The starting design is a 67-residue minibinder that lays two helices against its target, a predicted bacterial transcriptional regulator.

Target sequence: MDLKTPSDLLRGHTDTIVLSILIKGDSYGYKIHKAIMEKAENQFELKEATLYSSYRRLEQGGYITAYWGDESQGGRRKYYRITGKGKELYRQNKEDWEFSQRILNKLLEGE

Starting binder: MTLEQMIVKLENRMDEAFEEHIEIIDKLEASGGGNEEIEEAILEELEAELVELRKAQDELEAELEAQ

Predicted structure:
């Protein structure tokens, strides 16, 4: 049986979180993971497998592309870049989240 | 091999490990043999390997920054 934690509630937003990093510039797995942990102030754990699933899903959907970086540090890293389609998805997902927050706030308050 | 080369190699290994475990899950589902418990166990094994690889990367990055 799965035991749920607050981090499981955030798992459904992984794609939007990844896009939020990439909209600011191309990045790679280590740097994306570090940026997420820093932004969350280490207050939740986003599993590595969840992140890799997000990269695959976003790439298959055309929301990001992958490319190999130049061999400037003794090897080539796999970089991700957000596409125009990805930017559109990010904006829509943020709008959807803001709407959901507003509605849930109304429904969960006693007033 | 330089610290930078080792770091890149670990990052590439993480991608490979992910693809290997997903392929196993895909094959199980295609054969009708997968279920939630089995697939969760495979994903837990993958997560453990990815965490170990990330810890190794963190140590090498810290060592590189100390130079």
């Amino acid at each position: 049986m799965d035991l749920k934690t607050p981090s499981d509630l955030l798992r459904g937003h992984t794609d939007t979180i990844v896009l939020s990093i990439l909209i600011k510039g191309d990045s790679y797995g280590y740097k994306i993971h570090k940026a997420i942990m820093e932004k969350a102030e280490n207050q939740f754990e986003l599993k590595e497998a969840t992140l890799y699933s997000s990269y695959r899903r976003l790439e298959q959907g055309g929301y990001i592309t992958a490319y190999w970086g130049d061999e400037s540090q003794g090897g080539r890293r796999k970089y991700y870049r957000i596409t125009g389609k990805g930017k559109e998805l990010y904006r829509q997902n943020k709008e959807d989240w803001e709407f959901s927050q507003r509605i849930l706030n109304k429904l969960l308050e006693g007033e | 091999m330089t610290l930078e080369q080792m770091i890149v190699k670990l990052e590439n290994r993480m991608d490979e490990a992910f693809e290997e475990h997903i392929e196993i899950i895909d094959k199980l589902e295609a054969s009708g043999g997968g279920n939630e418990e089995i697939e969760e166990a495979i994903l837990e094994e993958l997560e453990a390997e990815l965490v170990e690889l990330r810890k190794a990367q963190d140590e090498l990055e810290a060592e590189l920054e100390a130079q």

The binder's first helix runs from the target loop around G75 past target Y52 to R56. Its second helix covers target K47, E48, A49 and Y30. Every structure and binding outcome here is computed, and none has been measured. Each round mutates the best design so far, called the parent sequence.

Problem: On the second helix, L46 touches target A49, L50 touches target E48 and A49, and E47 hydrogen-bonds to the backbone of both. Do L46→M, E47→Q and L50→Y make the binder stickier?

Solution: No, it is predicted to be less sticky. Q47 keeps the backbone bonds and Y50 reaches target Y52, while first-helix contacts rearrange. The bulky ring may be responsible, but no mutation is isolated.

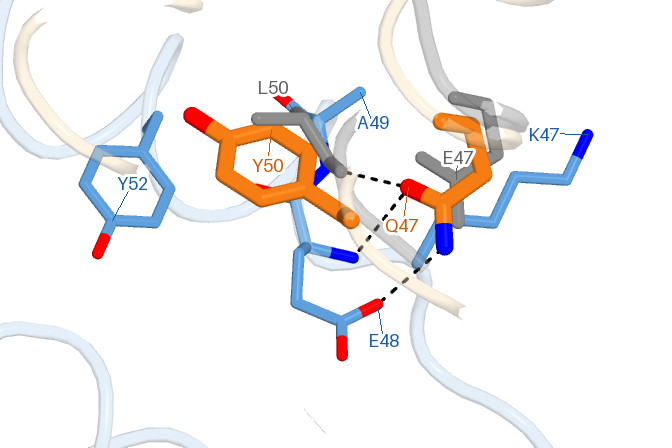
E47→Q and L50→Y, with old side chains gray, new ones orange, and target K47, E48, A49 and Y52 blue. Only one of the repeated predictions is pictured each time, with dashes for its possible hydrogen bonds; the text goes by what most predictions agree on, which may be fewer bonds.

Problem: Suppose we introduce only E47→Q, at that backbone contact. What happens to binding?

Solution: Predicted binding stays about the same, so the parent sequence stands. Q47 retains both backbone bonds and adds a hydrogen bond to target E48, suggesting that the charge is dispensable.

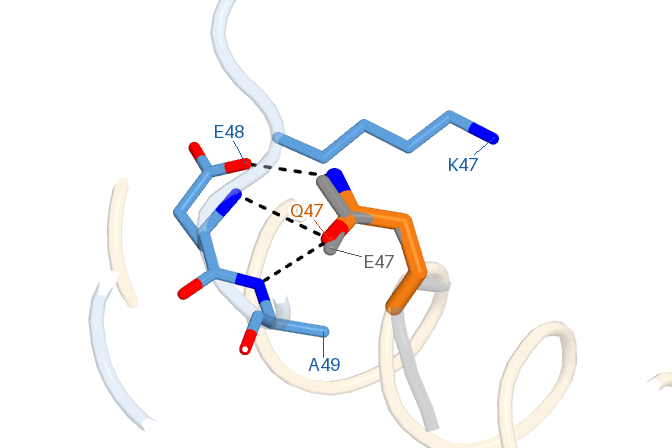
E47→Q beside target K47, E48 and A49.

Problem: Binder E11 touches target G29 and hydrogen-bonds to target Y52, I22 grazes target R56, and E61 meets target Y30 and R77. With E11→D, I22→N and E61→L, is binding less or more avid?

Solution: Far less avid, the prediction says. No reliable pose emerges, so shortening E11 and losing the E61 salt bridge to target R77 are only candidate explanations.

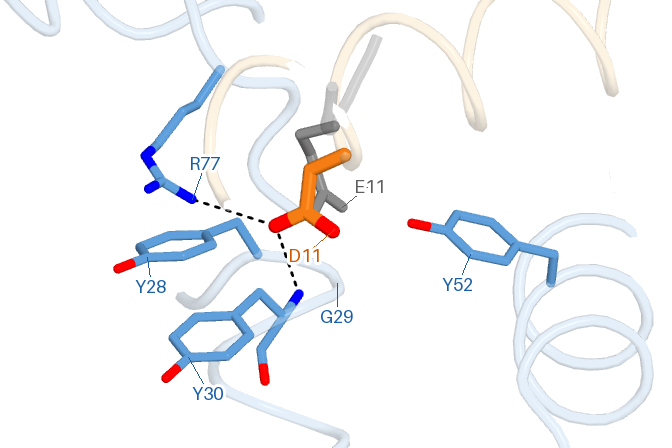
E11→D near target Y28, G29, Y52 and R77.

Problem: Binder N12 touches target W68, D15 pairs with target K78, and R54 lies against target Y30 and H33 while pairing with target E48. Do N12→Q, D15→E and R54→N weaken or strengthen binding?

Solution: Neither; modelled binding is roughly steady, and the mutations are dropped. Q12 loses its contact, E15 keeps the salt bridge, and N54 hydrogen-bonds to target E48. These polar links may be enough.

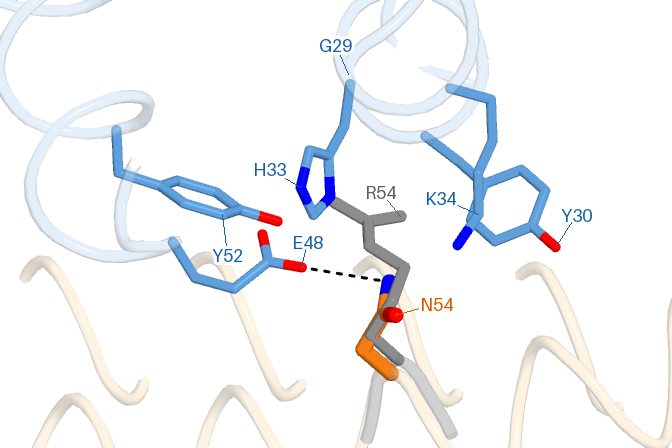
R54→N near target Y30, H33 and E48.

Problem: Binder L50 and R54 both rest against target E48. Does a variant with L50→K and R54→Q outperform the parent sequence?

Solution: No, it is predicted to underperform badly and cannot be placed with confidence. Since position 54 has accepted a neutral amide, the likelier cause is a charge where leucine was packed.

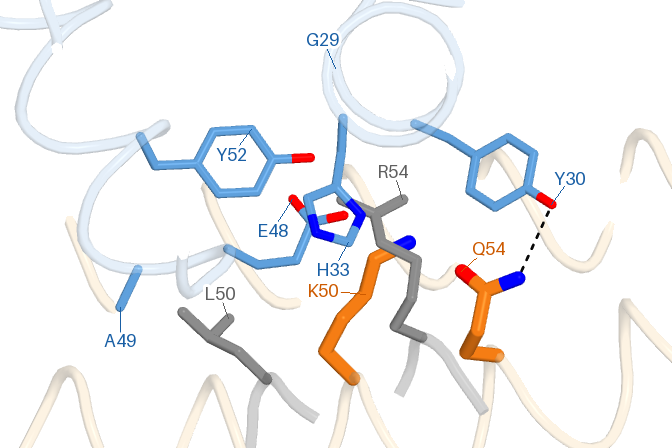
L50→K and R54→Q near target Y30, E48 and A49.

Problem: Binder F18 nestles against target Y52, S53 and R56, while E61 pairs with target R77. How should the F18→E, E61→Y variant rank against the parent sequence?

Solution: Far below it in predicted binding, with no dependable pose. Losing a broad aromatic contact is a plausible cause, though the lost salt bridge could contribute.

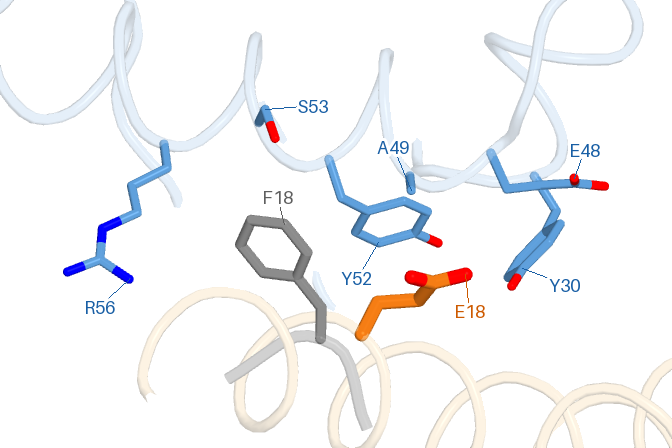
F18→E beside target Y52, S53 and R56.

Problem: On the first helix, E11 meets target G29 and Y52. Does E11→Y alone make the binder stickier?

Solution: No, it is computed to be much less sticky. Y11 lies against target W68, R77 and K78 instead. An acid probably suits this positively charged neighbourhood better than a large neutral ring.

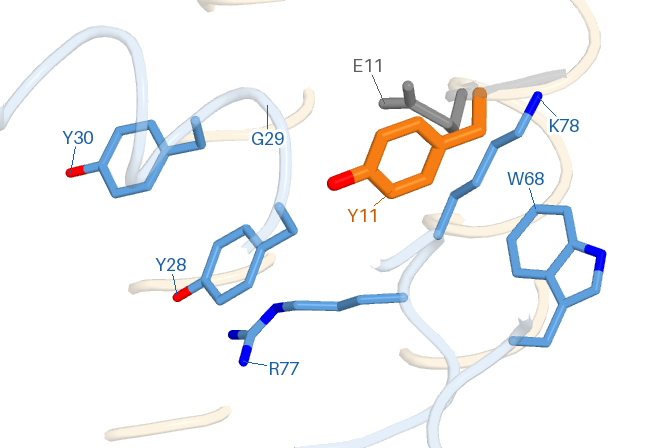
E11→Y near target W68, R77 and K78, with the old binder overlaid on the new pose.

Problem: Binder Q5 touches target G74, E11 bonds to target Y52, and E47 holds the target backbone at E48 and A49. What happens with Q5→N, E11→K and E47→G?

Solution: Predicted binding falls steeply, and the pose is uncertain. Lysine may repel target R77, while glycine removes the bonding side chain and may loosen the helix.

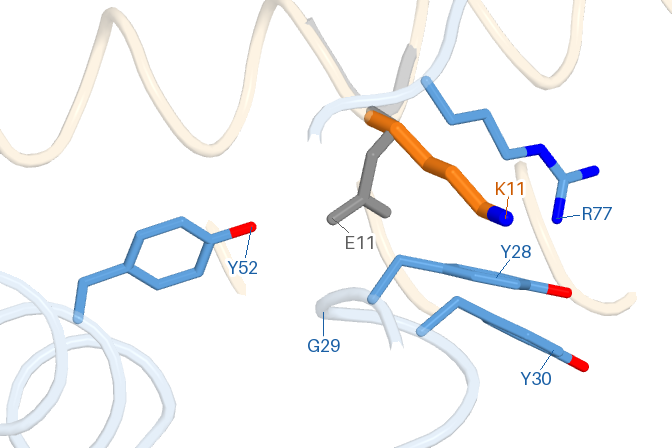
E11→K near target G29, Y52 and R77, with the variant overlaid on the earlier pose.

Problem: Binder F18 covers target Y52, S53 and R56, E19 brushes that arginine, and L50 covers target E48 and A49. Is binding less or more avid with F18→Q, E19→G and L50→V?

Solution: It is expected to be far less avid, and no convincing complex forms. Cutting back two hydrophobic contacts while putting glycine in a helix could explain this.

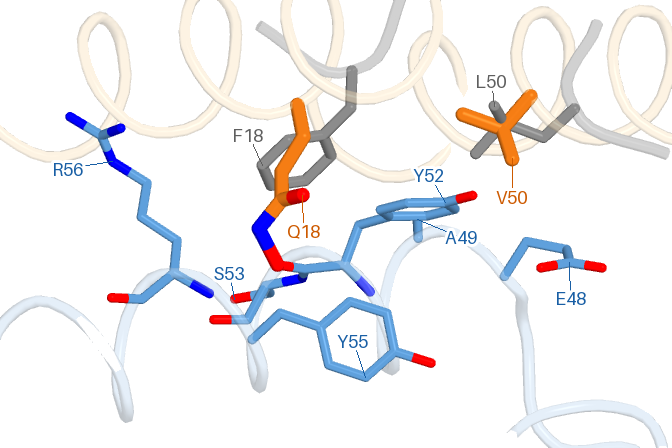
F18→Q and L50→V facing target E48, A49, Y52 and R56.

Problem: On the second helix, K55 has no lasting target contact and Q57 leans on target Y30. Do K55→E and Q57→M weaken or strengthen binding?

Solution: They strengthen predicted binding, and both enter the parent sequence. M57 still meets target Y30, and E55 stays free. Methionine may suit the aromatic ring better than an amide does, although the charge reversal could also help.

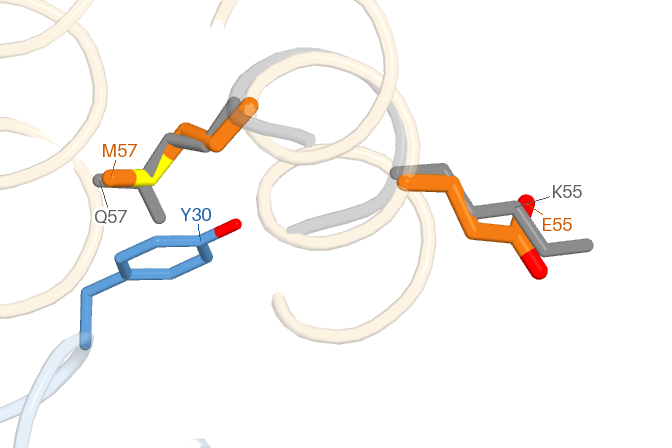
K55→E and Q57→M, shown with target Y30.

Problem: On the first helix, V8 now rests on the target loop at G74, G75 and R77. Does the V8→I variant outperform the parent sequence?

Solution: Yes, it outperforms it in modelled binding and is carried forward. I8 touches target G75 and R77, so no new partner explains the gain. The extra carbon may simply fit the loop more snugly.

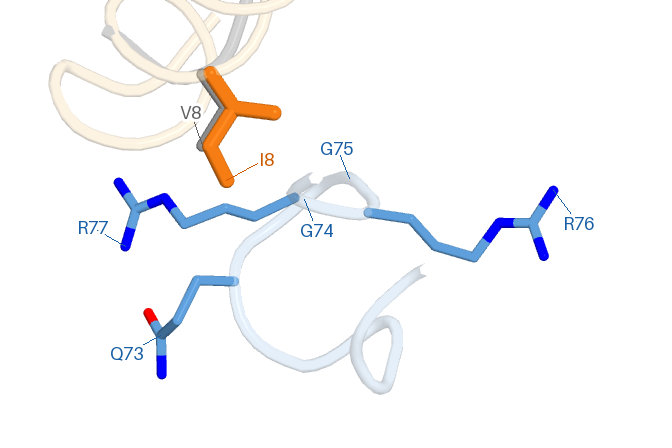
V8→I against the target loop from Q73 to R77.

Problem: In this parent sequence, D15 only skims target Y52, K78 and Y80. Where should the D15→F variant rank?

Solution: Below the parent sequence in predicted binding. F15 presses on target Y52 and K78, but that packing apparently cannot replace a negative charge near the lysine.

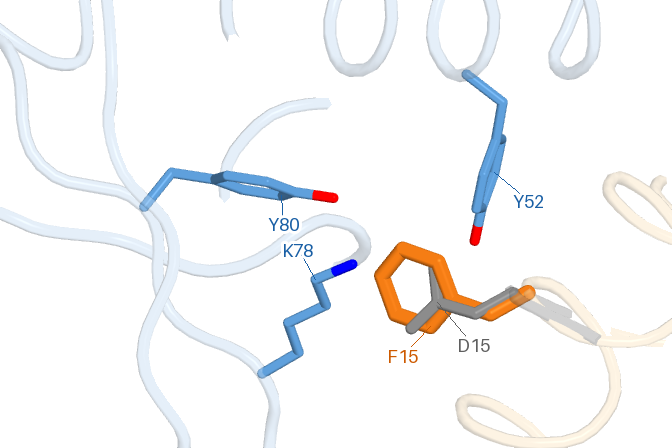
D15→F beside target Y52, K78 and Y80.

Problem: Binder Q5 touches target G74, E36 has no regular partner, and L50 sits on target E48 and A49. Do Q5→E, E36→Q and L50→R make the binder stickier?

Solution: No, it is predicted to be far less sticky, with no trustworthy pose. Every variant replacing L50 has lost ground, which suggests a close hydrophobic fit, though each also carries other mutations.

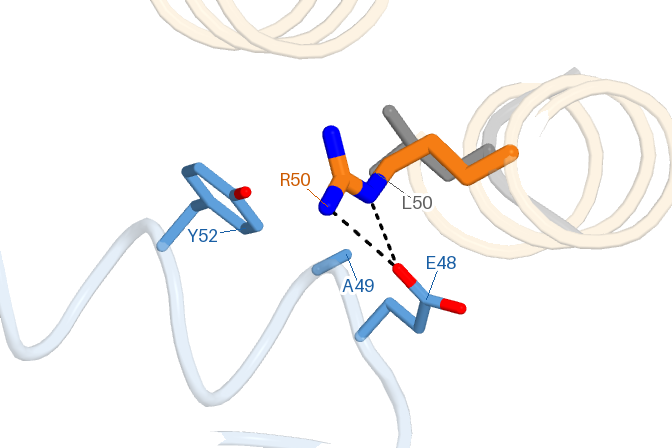
L50→R beside target E48, A49 and Y52.

Problem: Suppose D15→K replaces the aspartate that skims target Y52, K78 and Y80. What happens to binding?

Solution: Computed binding decreases sharply. K15 contacts target Y52 and K78, bringing two positive charges together, so repulsion is the likely cost.

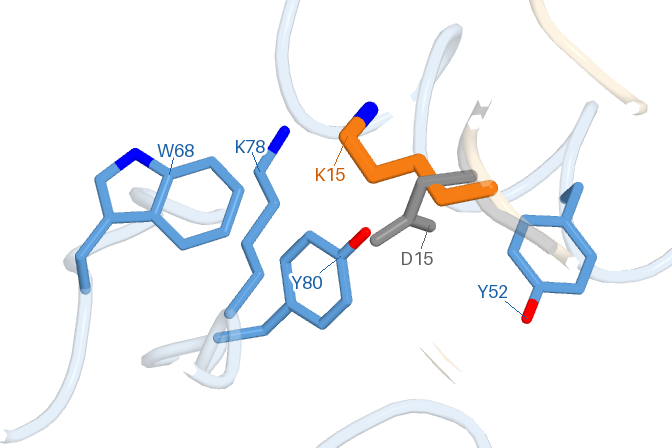
D15→K among target Y52, W68, K78 and Y80.

Problem: Late in the first helix, D26 forms a salt bridge with target R56. Does the D26→E variant bind less or more avidly?

Solution: About equally avidly, by prediction, so D26 stays. Glutamate makes the same bridge, and the flexible arginine probably accommodates either length.

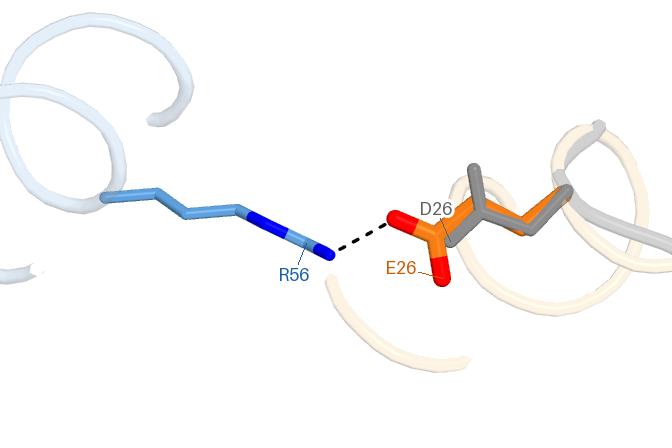
D26→E beside target R56.

Problem: Binder D15 lies near target K78, G34 sits in a loop without steady target contact, and E47 bonds to the target backbone. Do D15→R, G34→S and E47→Q weaken or strengthen binding?

Solution: They weaken modelled binding. R15 touches target Y52, W68 and K78, S34 stays free, and Q47 keeps the backbone bonds. Since E47→Q alone made little difference earlier, a positive charge beside target K78 is again the main suspect.

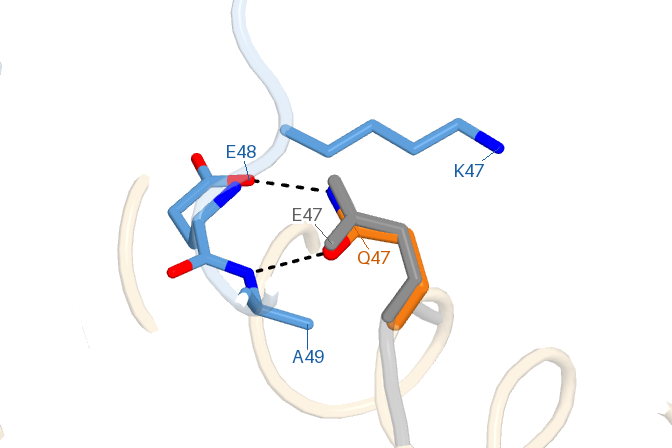
E47→Q with target K47, E48 and A49.

Problem: Binder M6 has no lasting target contact, M14 rests on target E48 and Y52, and E47 holds the target backbone. Does a variant with M6→Q, M14→Q and E47→Q outperform the parent sequence?

Solution: Yes, it is predicted to bind better, and all three mutations are kept. Q6 stays free, Q14 touches and hydrogen-bonds to target Y52, and Q47 adds its bond to target E48. The new bond to the tyrosine is a plausible reason, but no variant isolates it.

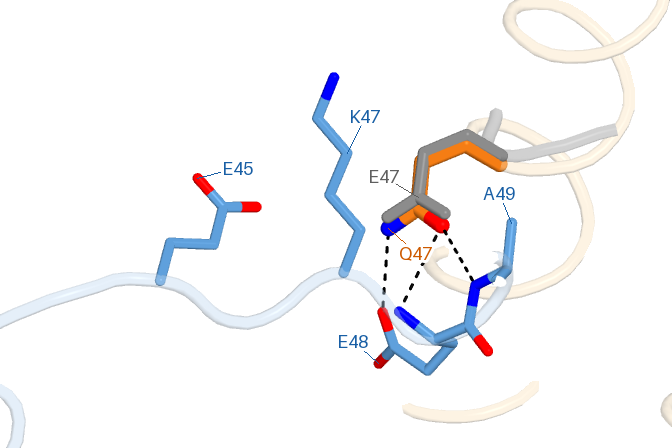
E47→Q near target E45, K47, E48 and A49.

This design is the best overall, with predicted binding far better than at the start. It carries M6→Q, V8→I, M14→Q, E47→Q, K55→E and Q57→M, and its interface is modelled with confidence.

Final binder: MTLEQQIIKLENRQDEAFEEHIEIIDKLEASGGGNEEIEEAILEELQAELVELREAMDELEAELEAQ

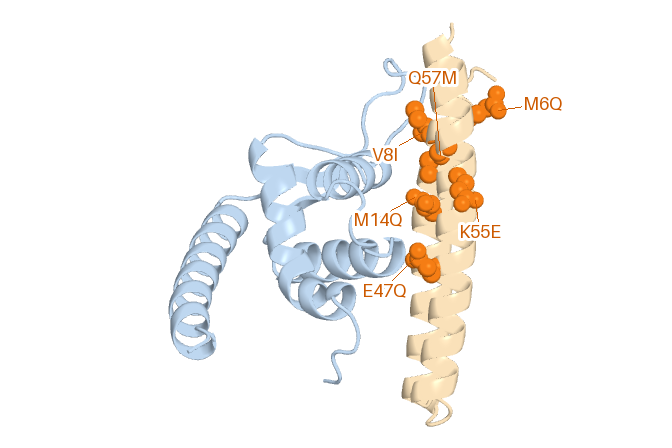
The final complex, with the target pale blue, the binder pale orange, and side chains that differ from the start as orange spheres.

What does this target want from a binder? The predictions favor hydrophobic side chains on both helices: I8 on the target's glycine-rich loop, F18 against target Y52, S53 and R56, L50 over target E48 and A49, and M57 on target Y30. Of these, only position 8 is tested alone.

Around them, the predictions favor acids facing the target's positive charges: glutamate at 11 near target R77, and either aspartate or glutamate at 15 and 26, near target K78 and R56 respectively. Position 47 can hold the target backbone with glutamate or glutamine, and glutamine at 14 offers target Y52 a hydrogen bond.

They disfavor a positive charge at binder position 15, aromatic rings in place of the acids at 11 or 15, and combinations that replace F18 or L50 or put glycine into a helix. Extra packing appears to be a poor trade when it costs a well-matched charge.